Fitting a nanobody to the helices of an AsnC family protein

A surface that mixes oily side chains with arginines poses a chemical problem: a binder has to cover the nonpolar patches while leaving each charge either a partner or access to water. Our target, an AsnC family protein from Actinomycetes, presents such a surface to a nanobody. Nothing here is measured experimentally; structures and binding effects are all computational predictions.

Target sequence: MVDTTTNDPNDPVGHLVALRAVAEARRDLDDREYFHVLQARALGVSWEGIASALGVSRQAVHRRFRRRIAGDALATS

Starting nanobody: QVQLVESGGGLVQPGGSLRLSCAASGFTISSFFMGWYRQAPGKQRELVARFLIGGTPFYADSVKGRFTISGDNAKNTVYLQMNSLKPEDTAVYYCNAFREIDFDTDEALVYWGQGTQVTVSS

This is the structural model for those sequences.
Amino acid sequence: MVDTTTNDPNDPVGHLVALRAVAEARRDLDDREYFHVLQARALGVSWEGIASALGVSRQAVHRRFRRRIAGDALATS
Amino acid sequence: QVQLVESGGGLVQPGGSLRLSCAASGFTISSFFMGWYRQAPGKQRELVARFLIGGTPFYADSVKGRFTISGDNAKNTVYLQMNSLKPEDTAVYYCNAFREIDFDTDEALVYWGQGTQVTVSS
């Protein structure tokens, strides 16, 4: 769970802490999503099927996961 | 032709260890996501471990800390070291290789081995 609310609106450090928590939660969700996307692809699910499940366009899925997969390949070379 | 051949399965007592091997031919494993899946009778096939060689592996929660995936590019072989085995680990274990080819046409290369039986029983 991410808490984006601060108890003191004049405390900028509290907002930075909340933003770090949001970033960590977003990263965790992205990793879980990527895991399921790779699983689905390895089992023969089309990119169109993945896009439908995620509620986004096929172009959005292609752009995002093409970039992520290419980045992973470069990191291991 | 492309082939993945698993070996190293067998019967082992709870708490024991096994090392599975997956020898690949017809392609170079370093350019593929390599993984291990397992399927117990009456259950769906589930991912056990996956990685790009040299990258950070992913493990299913049920095996994290007990199983280790690794690779040897020179032998074109992937391994699964299985420690602290439990009866729940009993399954046919399959090697899998996966590589995206063309995002626009959904083209991908997917290869599966024939499987090797692991039985954990007292």
């Amino acid at each position: 769970m991410v808490d984006t609310t601060t108890n003191d609106p004049n405390d900028p450090v509290g907002h930075l802490v909340a933003l770090r928590a949001v970033a960590e939660a977003r990263r965790d969700l992205d990793d879980r999503e990527y895991f399921h996307v790779l699983q689905a692809r390895a089992l023969g699910v089309s990119w169109e099927g993945i896009a439908s499940a995620l509620g986004v366009s096929r172009q959005a899925v292609h752009r995002r996961f093409r970039r992520r997969i290419a980045g992973d390949a470069l990191a291991t070379s | 032709q492309v082939q993945l051949v698993e070996s190293g399965g067998g019967l082992v007592q709870p708490g024991g260890s096994l090392r599975l091997s997956c020898a690949a031919s017809g392609f170079t494993i370093s350019s593929f996501f390599m993984g291990w899946y397992r399927q117990a009778p009456g259950k769906q096939r589930e991912l056990v471990a996956r990685f790009l060689i040299g990258g950070t592996p992913f493990y299913a929660d049920s095996v994290k800390g007990r199983f280790t995936i690794s690779g040897d590019n020179a032998k074109n072989t992937v391994y699964l070291q299985m420690n602290s085995l439990k009866p729940e680990d009993t399954a046919v274990y399959y090697c899998n290789a996966f590589r995206e080819i063309d995002f626009d046409t959904d083209e991908a290369l997917v290869y599966w081995g024939q499987g090797t039986q692991v039985t954990v029983s007292s």

Numbering runs sequentially along each chain, not by an antibody scheme. The nanobody's first two binding loops, CDR1 and CDR2, join its framework in covering target F35, L38 and Q39, while the long CDR3 reaches target R41, W47 and R58. Every replacement is in the binder, and each variant is built from and compared with the working design, the best so far.

We begin with F to Y at position 98, E to P at 100 and T to W at 105. Per the model, these probably lower affinity. Binder F98 originally rests on target R41 and A42, and binder E100 forms a salt bridge with that arginine. Proline removes the charge and constrains the backbone, either of which could hurt, but the variant has no reliable pose to inspect.

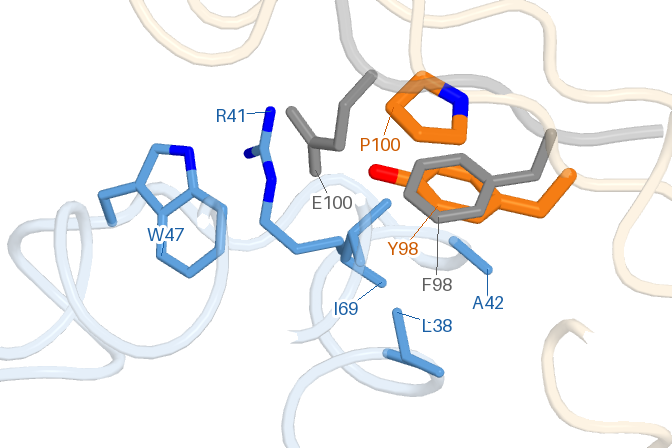
F to Y at 98 and E to P at 100, with old side chains gray, new ones orange and target residues, including R41, A42 and W47, blue. These views use one predicted model apiece and draw its polar contacts as dashes; the text counts only contacts that most of the models share.

With L to S at position 52 and D to L at 106, the binder is predicted to grip more loosely than the working design. Binder D106 pairs with target R58 and hydrogen-bonds to the backbone of target W47, which a leucine side chain cannot do. Serine may also give up packing on target D72 and T76, though the new geometry is uncertain.

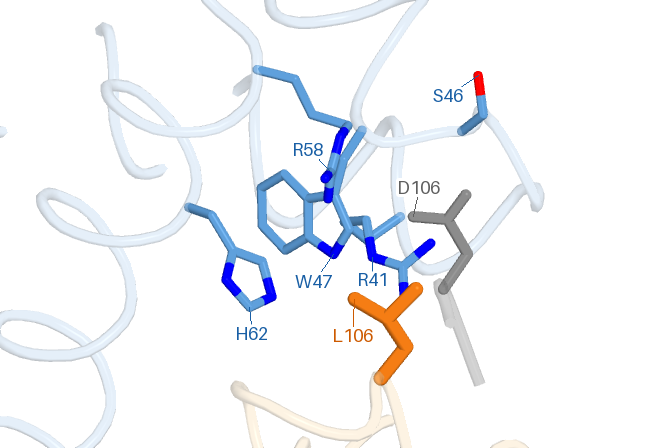
D to L at 106, beside target R41, S46, W47 and R58.

Bearing F to I at position 98 and E to L at 100, the binder is computed to bind less strongly. Both original residues touch target R41. The variant cannot be placed confidently, but two aliphatic side chains would offer that arginine neither a ring nor a countercharge.

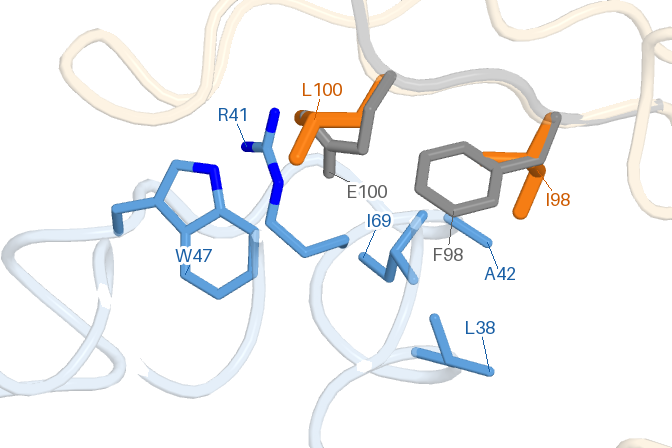
F to I at 98 and E to L at 100, laid onto the earlier pose near target R41, A42 and W47.

Combining F to V at position 58, F to L at 103, D to Y at 104 and A to G at 108 is expected to lower affinity. Binder F58 lies against target F35, and binder F103 sits in a pocket formed by target W47, H62, F65, R66 and I69. Leucine may fill that pocket less well, although no dependable structure confirms this.

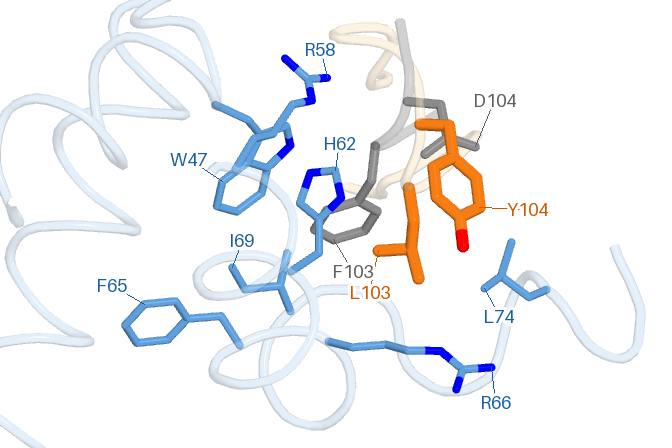
F to L at 103 and D to Y at 104, among target W47, R58, H62 and F65.

For the variant with G to Q at position 54, E to S at 100 and E to V at 107, predicted affinity declines. Binder G54 and E107 only graze the target, so suspicion falls on losing the salt bridge to target R41 with little packing in return. The new pose is unresolved.

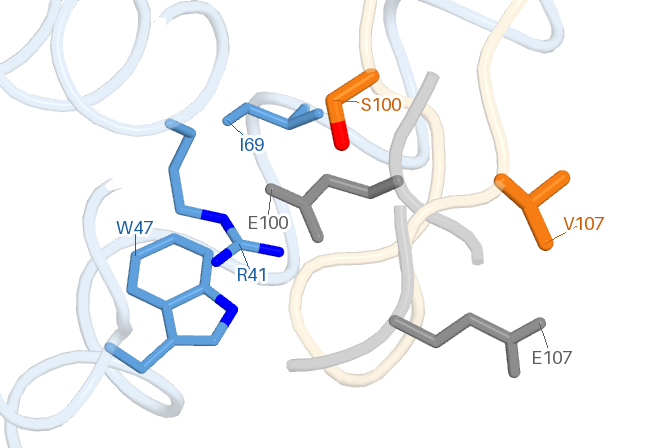
E to S at 100 and E to V at 107, with target R41, W47 and I69.

If the binder takes L to I at position 52 and V to T at 110, its complex is predicted to form about as readily. Isoleucine preserves the oily character that meets target D72 and T76, and binder V110 hardly reaches target A42. Mild changes fit a tie, though the pose is uncertain, and the working design stays.

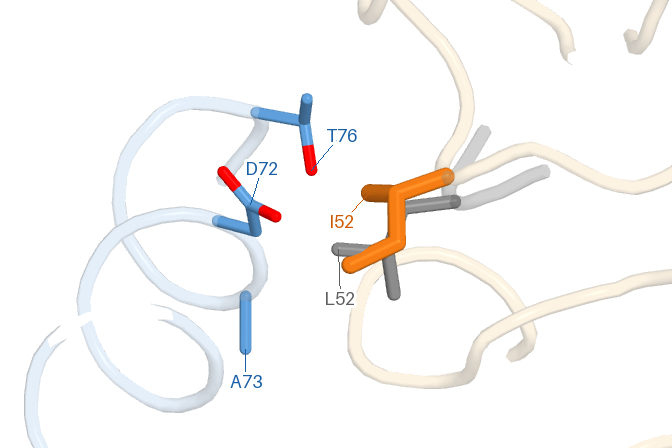
L to I at 52, next to target D72, A73 and T76.

Next come R to V at position 50, F to M at 98, E to W at 100 and D to F at 106. The model suggests that affinity is essentially unaltered. Binder V50 trades contacts with target L38 and Q39 for F35, and binder M98 lies on target L38 and A42.

Both acids lose their salt bridges, but binder W100 packs against target R41, W47 and I69 and hydrogen-bonds to Y34. Binder F106 enters the pocket, while F103 moves toward target A73. Aromatic packing may thus compensate for lost charge pairs. These replacements are not kept.

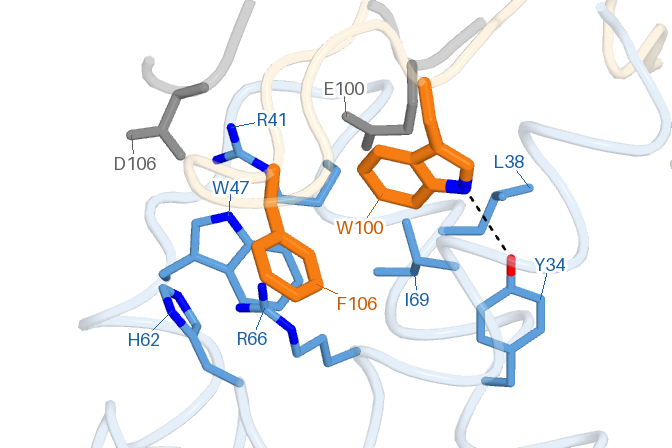
D to F at 106 and E to W at 100, with the old binder laid onto the new pose near target Y34, R41, W47 and H62.

Once F to I at position 33, G to F at 54, F to N at 58 and E to L at 100 are made, the modelled grip loosens. The set removes rings from target L38 and F35, along with the acid facing target R41. Without a trustworthy pose, these losses cannot be weighed separately.

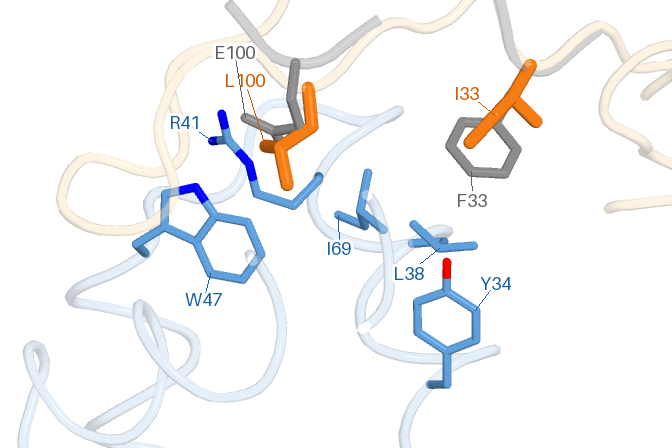
E to L at 100 and F to I at 33, laid onto the earlier pose by target L38, R41 and W47.

Carrying F to L at position 98, F to Q at 103 and D to S at 106, the nanobody is predicted to bind less strongly. Its placement is unclear, but polar glutamine seems a poor substitute for a ring against target W47 and F65, and serine cannot form the salt bridge to target R58.

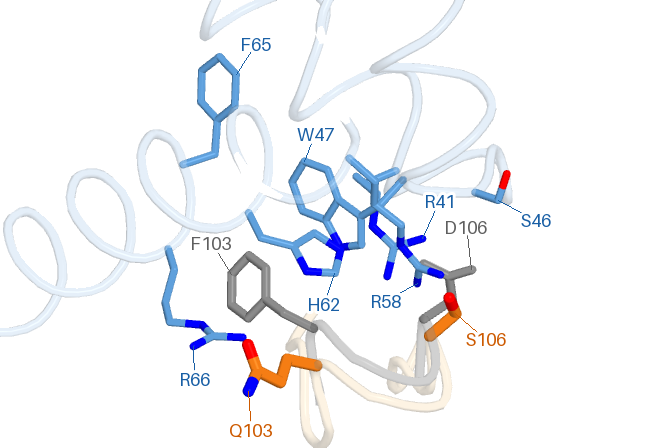
F to Q at 103 and D to S at 106, laid onto the earlier pose with target W47, R58 and F65.

Together, F to V at position 33, G to K at 54, F to S at 103 and D to Y at 106 are expected to reduce affinity. Serine is much smaller than the ring it replaces in the pocket, and target R58 loses its acidic partner. No firm pose shows tyrosine taking over the pocket as binder F106 does in the earlier variant.

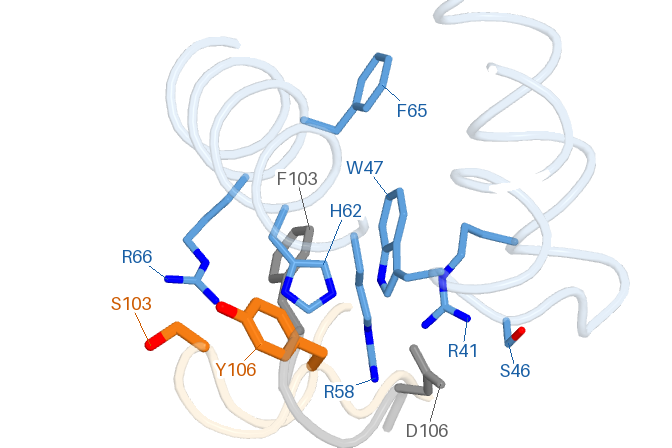
F to S at 103 and D to Y at 106, laid onto the earlier pose beside target W47, R58 and H62.

For G to F at position 55, F to N at 58, F to M at 103 and T to R at 105, computed affinity falls. The new contacts are uncertain. Methionine lacks a flat face for the pocket, target F35 loses a neighbouring ring, and binder R105 may bring positive charge close to target R58.

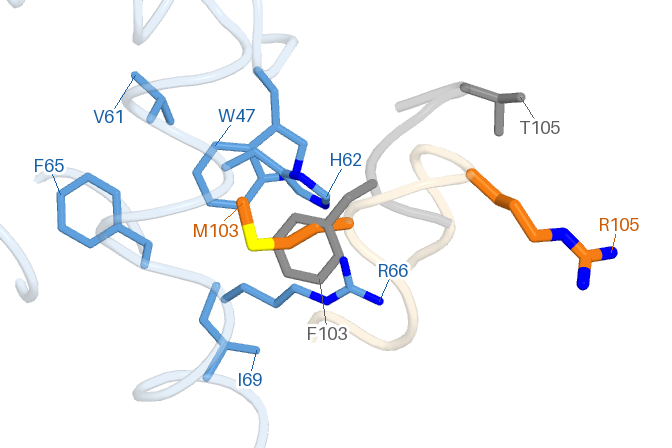
F to M at 103 and T to R at 105, near target W47, H62, F65 and R66.

If the binder undergoes F to W at position 103 and D to E at 104, the complex is expected to form as readily as before. Tryptophan keeps the pocket contacts and adds a backbone hydrogen bond to target H62, while binder E104 retains the backbone bond to target R58. Binder F33 also reaches target I69. The extra contacts bring no clear gain, so the working design stands.

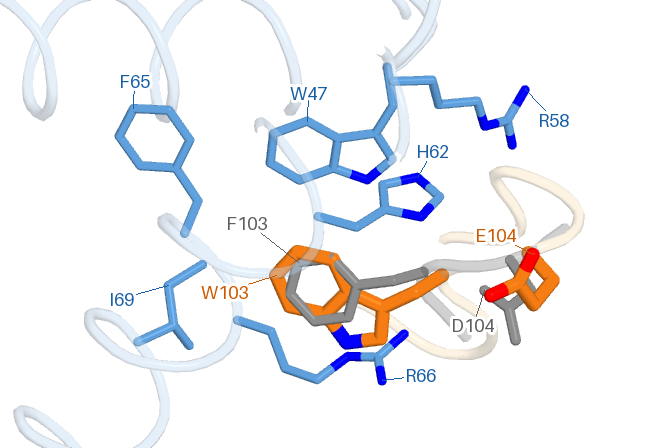
F to W at 103 and D to E at 104, with target W47, R58, H62 and F65.

Another variant combines F to L at position 33, F to L at 58, F to Q at 98 and E to W at 100. Per the model, it probably lowers affinity. The original rings cover target L38, F35, R41 and A42. Since binder W100 also appears in a tie, their removal may matter more, but no settled pose supports that inference.

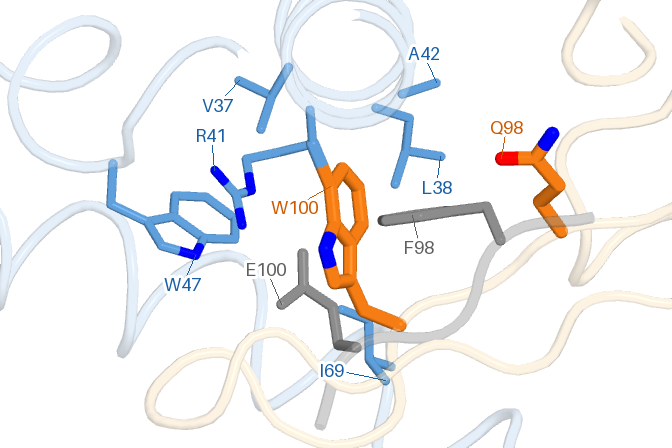
E to W at 100 and F to Q at 98, beside target L38, R41, A42 and W47.

With R to L at position 50 and D to E at 104, the binder is predicted to grip more tightly. Leucine gives up arginine's hydrogen bond to target Q39 but still packs against L38, and binder E104 keeps its backbone bond to target R58. Binder F33 gains contact with target I69, and binder F58 with target Y34.

Removing a bulky cation near an arginine-rich surface may help, although neither replacement is tested alone. Both enter the working design.

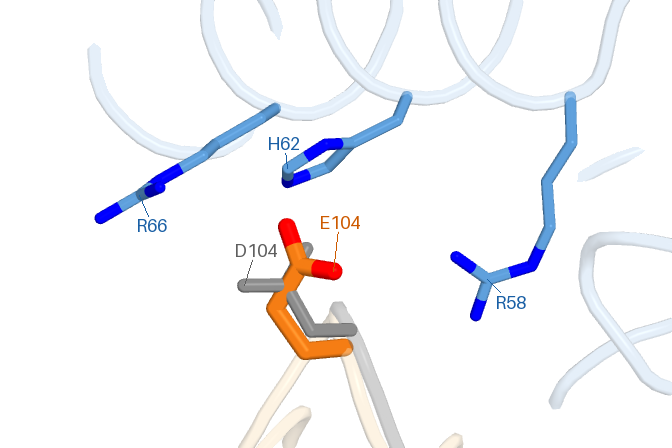
D to E at 104, near target R58, H62 and R66.

Bearing N to Y at position 96, F to I at 98, E to Q at 100 and D to Q at 106, the binder is computed to bind far less strongly. Neutral amides replace the acids paired with target R41 and R58, and the ring now resting on target L38 and A42 disappears. Losing the salt bridges without aromatic substitutes at those positions is a plausible cause, though the pose is unreliable.

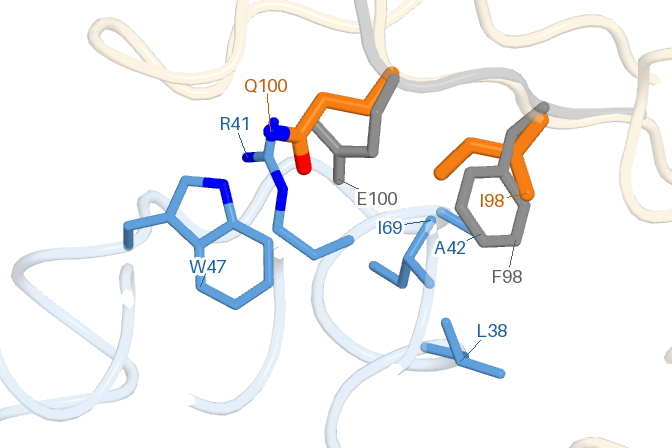
F to I at 98 and E to Q at 100, laid onto the earlier pose with target L38, R41, A42 and W47.

The combination of S to V at position 31, I to V at 53 and F to W at 103 is expected to raise affinity. In the working design, binder F103 touches target W47, H62, R66 and I69. Tryptophan adds target F65 and backbone hydrogen bonds to R58 and H62, while binder D106 gains packing against target W47.

The valines make little or no target contact, which points toward better pocket filling. Yet the earlier tryptophan variant only ties, so context may matter. All three replacements are carried forward.

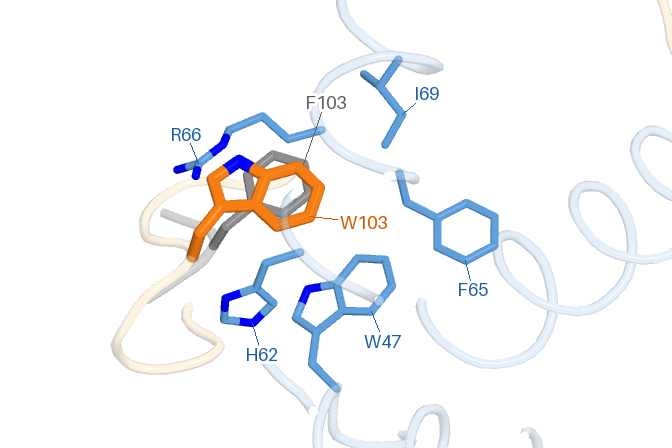
F to W at 103, among target W47, H62, F65, R66 and I69.

For the variant with F to N at position 33, L to D at 50, L to D at 52 and F to I at 58, predicted affinity improves. The pose shifts. Binder N33 and D50 keep their predecessors' packing, and both hydrogen-bond to target Y34, with the asparagine also bonding to the target backbone at R68 and A70. Binder D52 leaves target D72, A73 and T76 to lie against Y34 and form a salt bridge with R68.

Binder I58 still covers target D31, Y34 and F35, and binder V53 now pairs backbone to backbone with target R68, though binder D106 loses its packing on target W47. The polar groups seem to work as a network, so none gets sole credit. All four replacements are kept.

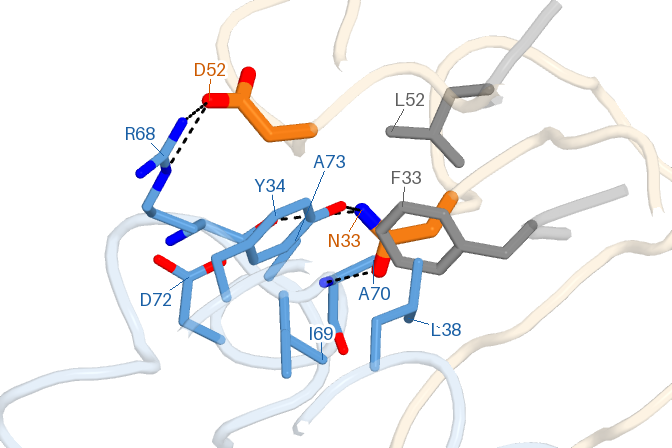
F to N at 33 and L to D at 52, with target Y34, L38, R68 and A70.

This is the best design overall, predicted to bind far better than the start and with a confidently modelled interface. Its new residues are V31, N33, D50, D52, V53, I58, W103 and E104.

Final nanobody: QVQLVESGGGLVQPGGSLRLSCAASGFTISVFNMGWYRQAPGKQRELVADFDVGGTPIYADSVKGRFTISGDNAKNTVYLQMNSLKPEDTAVYYCNAFREIDWETDEALVYWGQGTQVTVSS

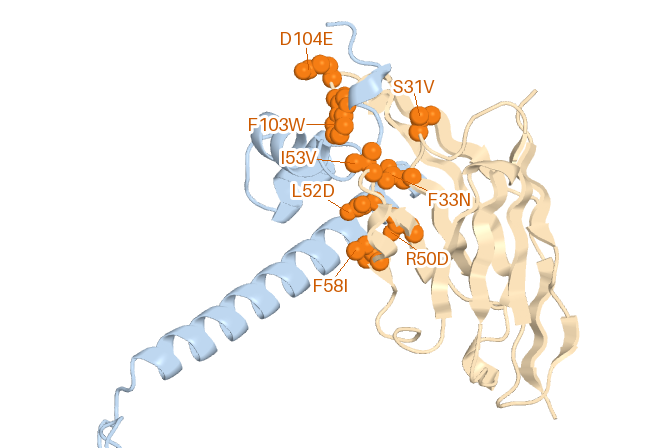
The final complex, with the target pale blue, the binder pale orange and side chains that differ from the start as orange spheres.

The predictions favor a large aromatic side chain in the target pocket of W47, H62, F65, R66 and I69, supplied here by binder W103. Nearby, they favor keeping binder F98 over target L38 and A42, and acids at binder positions 100 and 106 for target R41 and R58. Binder position 104 bonds through its backbone with either aspartate or glutamate.

Around target Y34 and R68, they favor small polar side chains introduced together: asparagine at binder position 33 and aspartates at 50 and 52. Binder position 58 supplies nonpolar cover for target F35, and isoleucine serves in that setting.

The changes to avoid, judging from combined replacements, are nonaromatic residues at binder position 103 and removal of the acids at 100 or 106 without compensating packing. Trimming the rings at 33 and 58 also accompanies weaker predicted binding, except where the new polar network forms alongside it.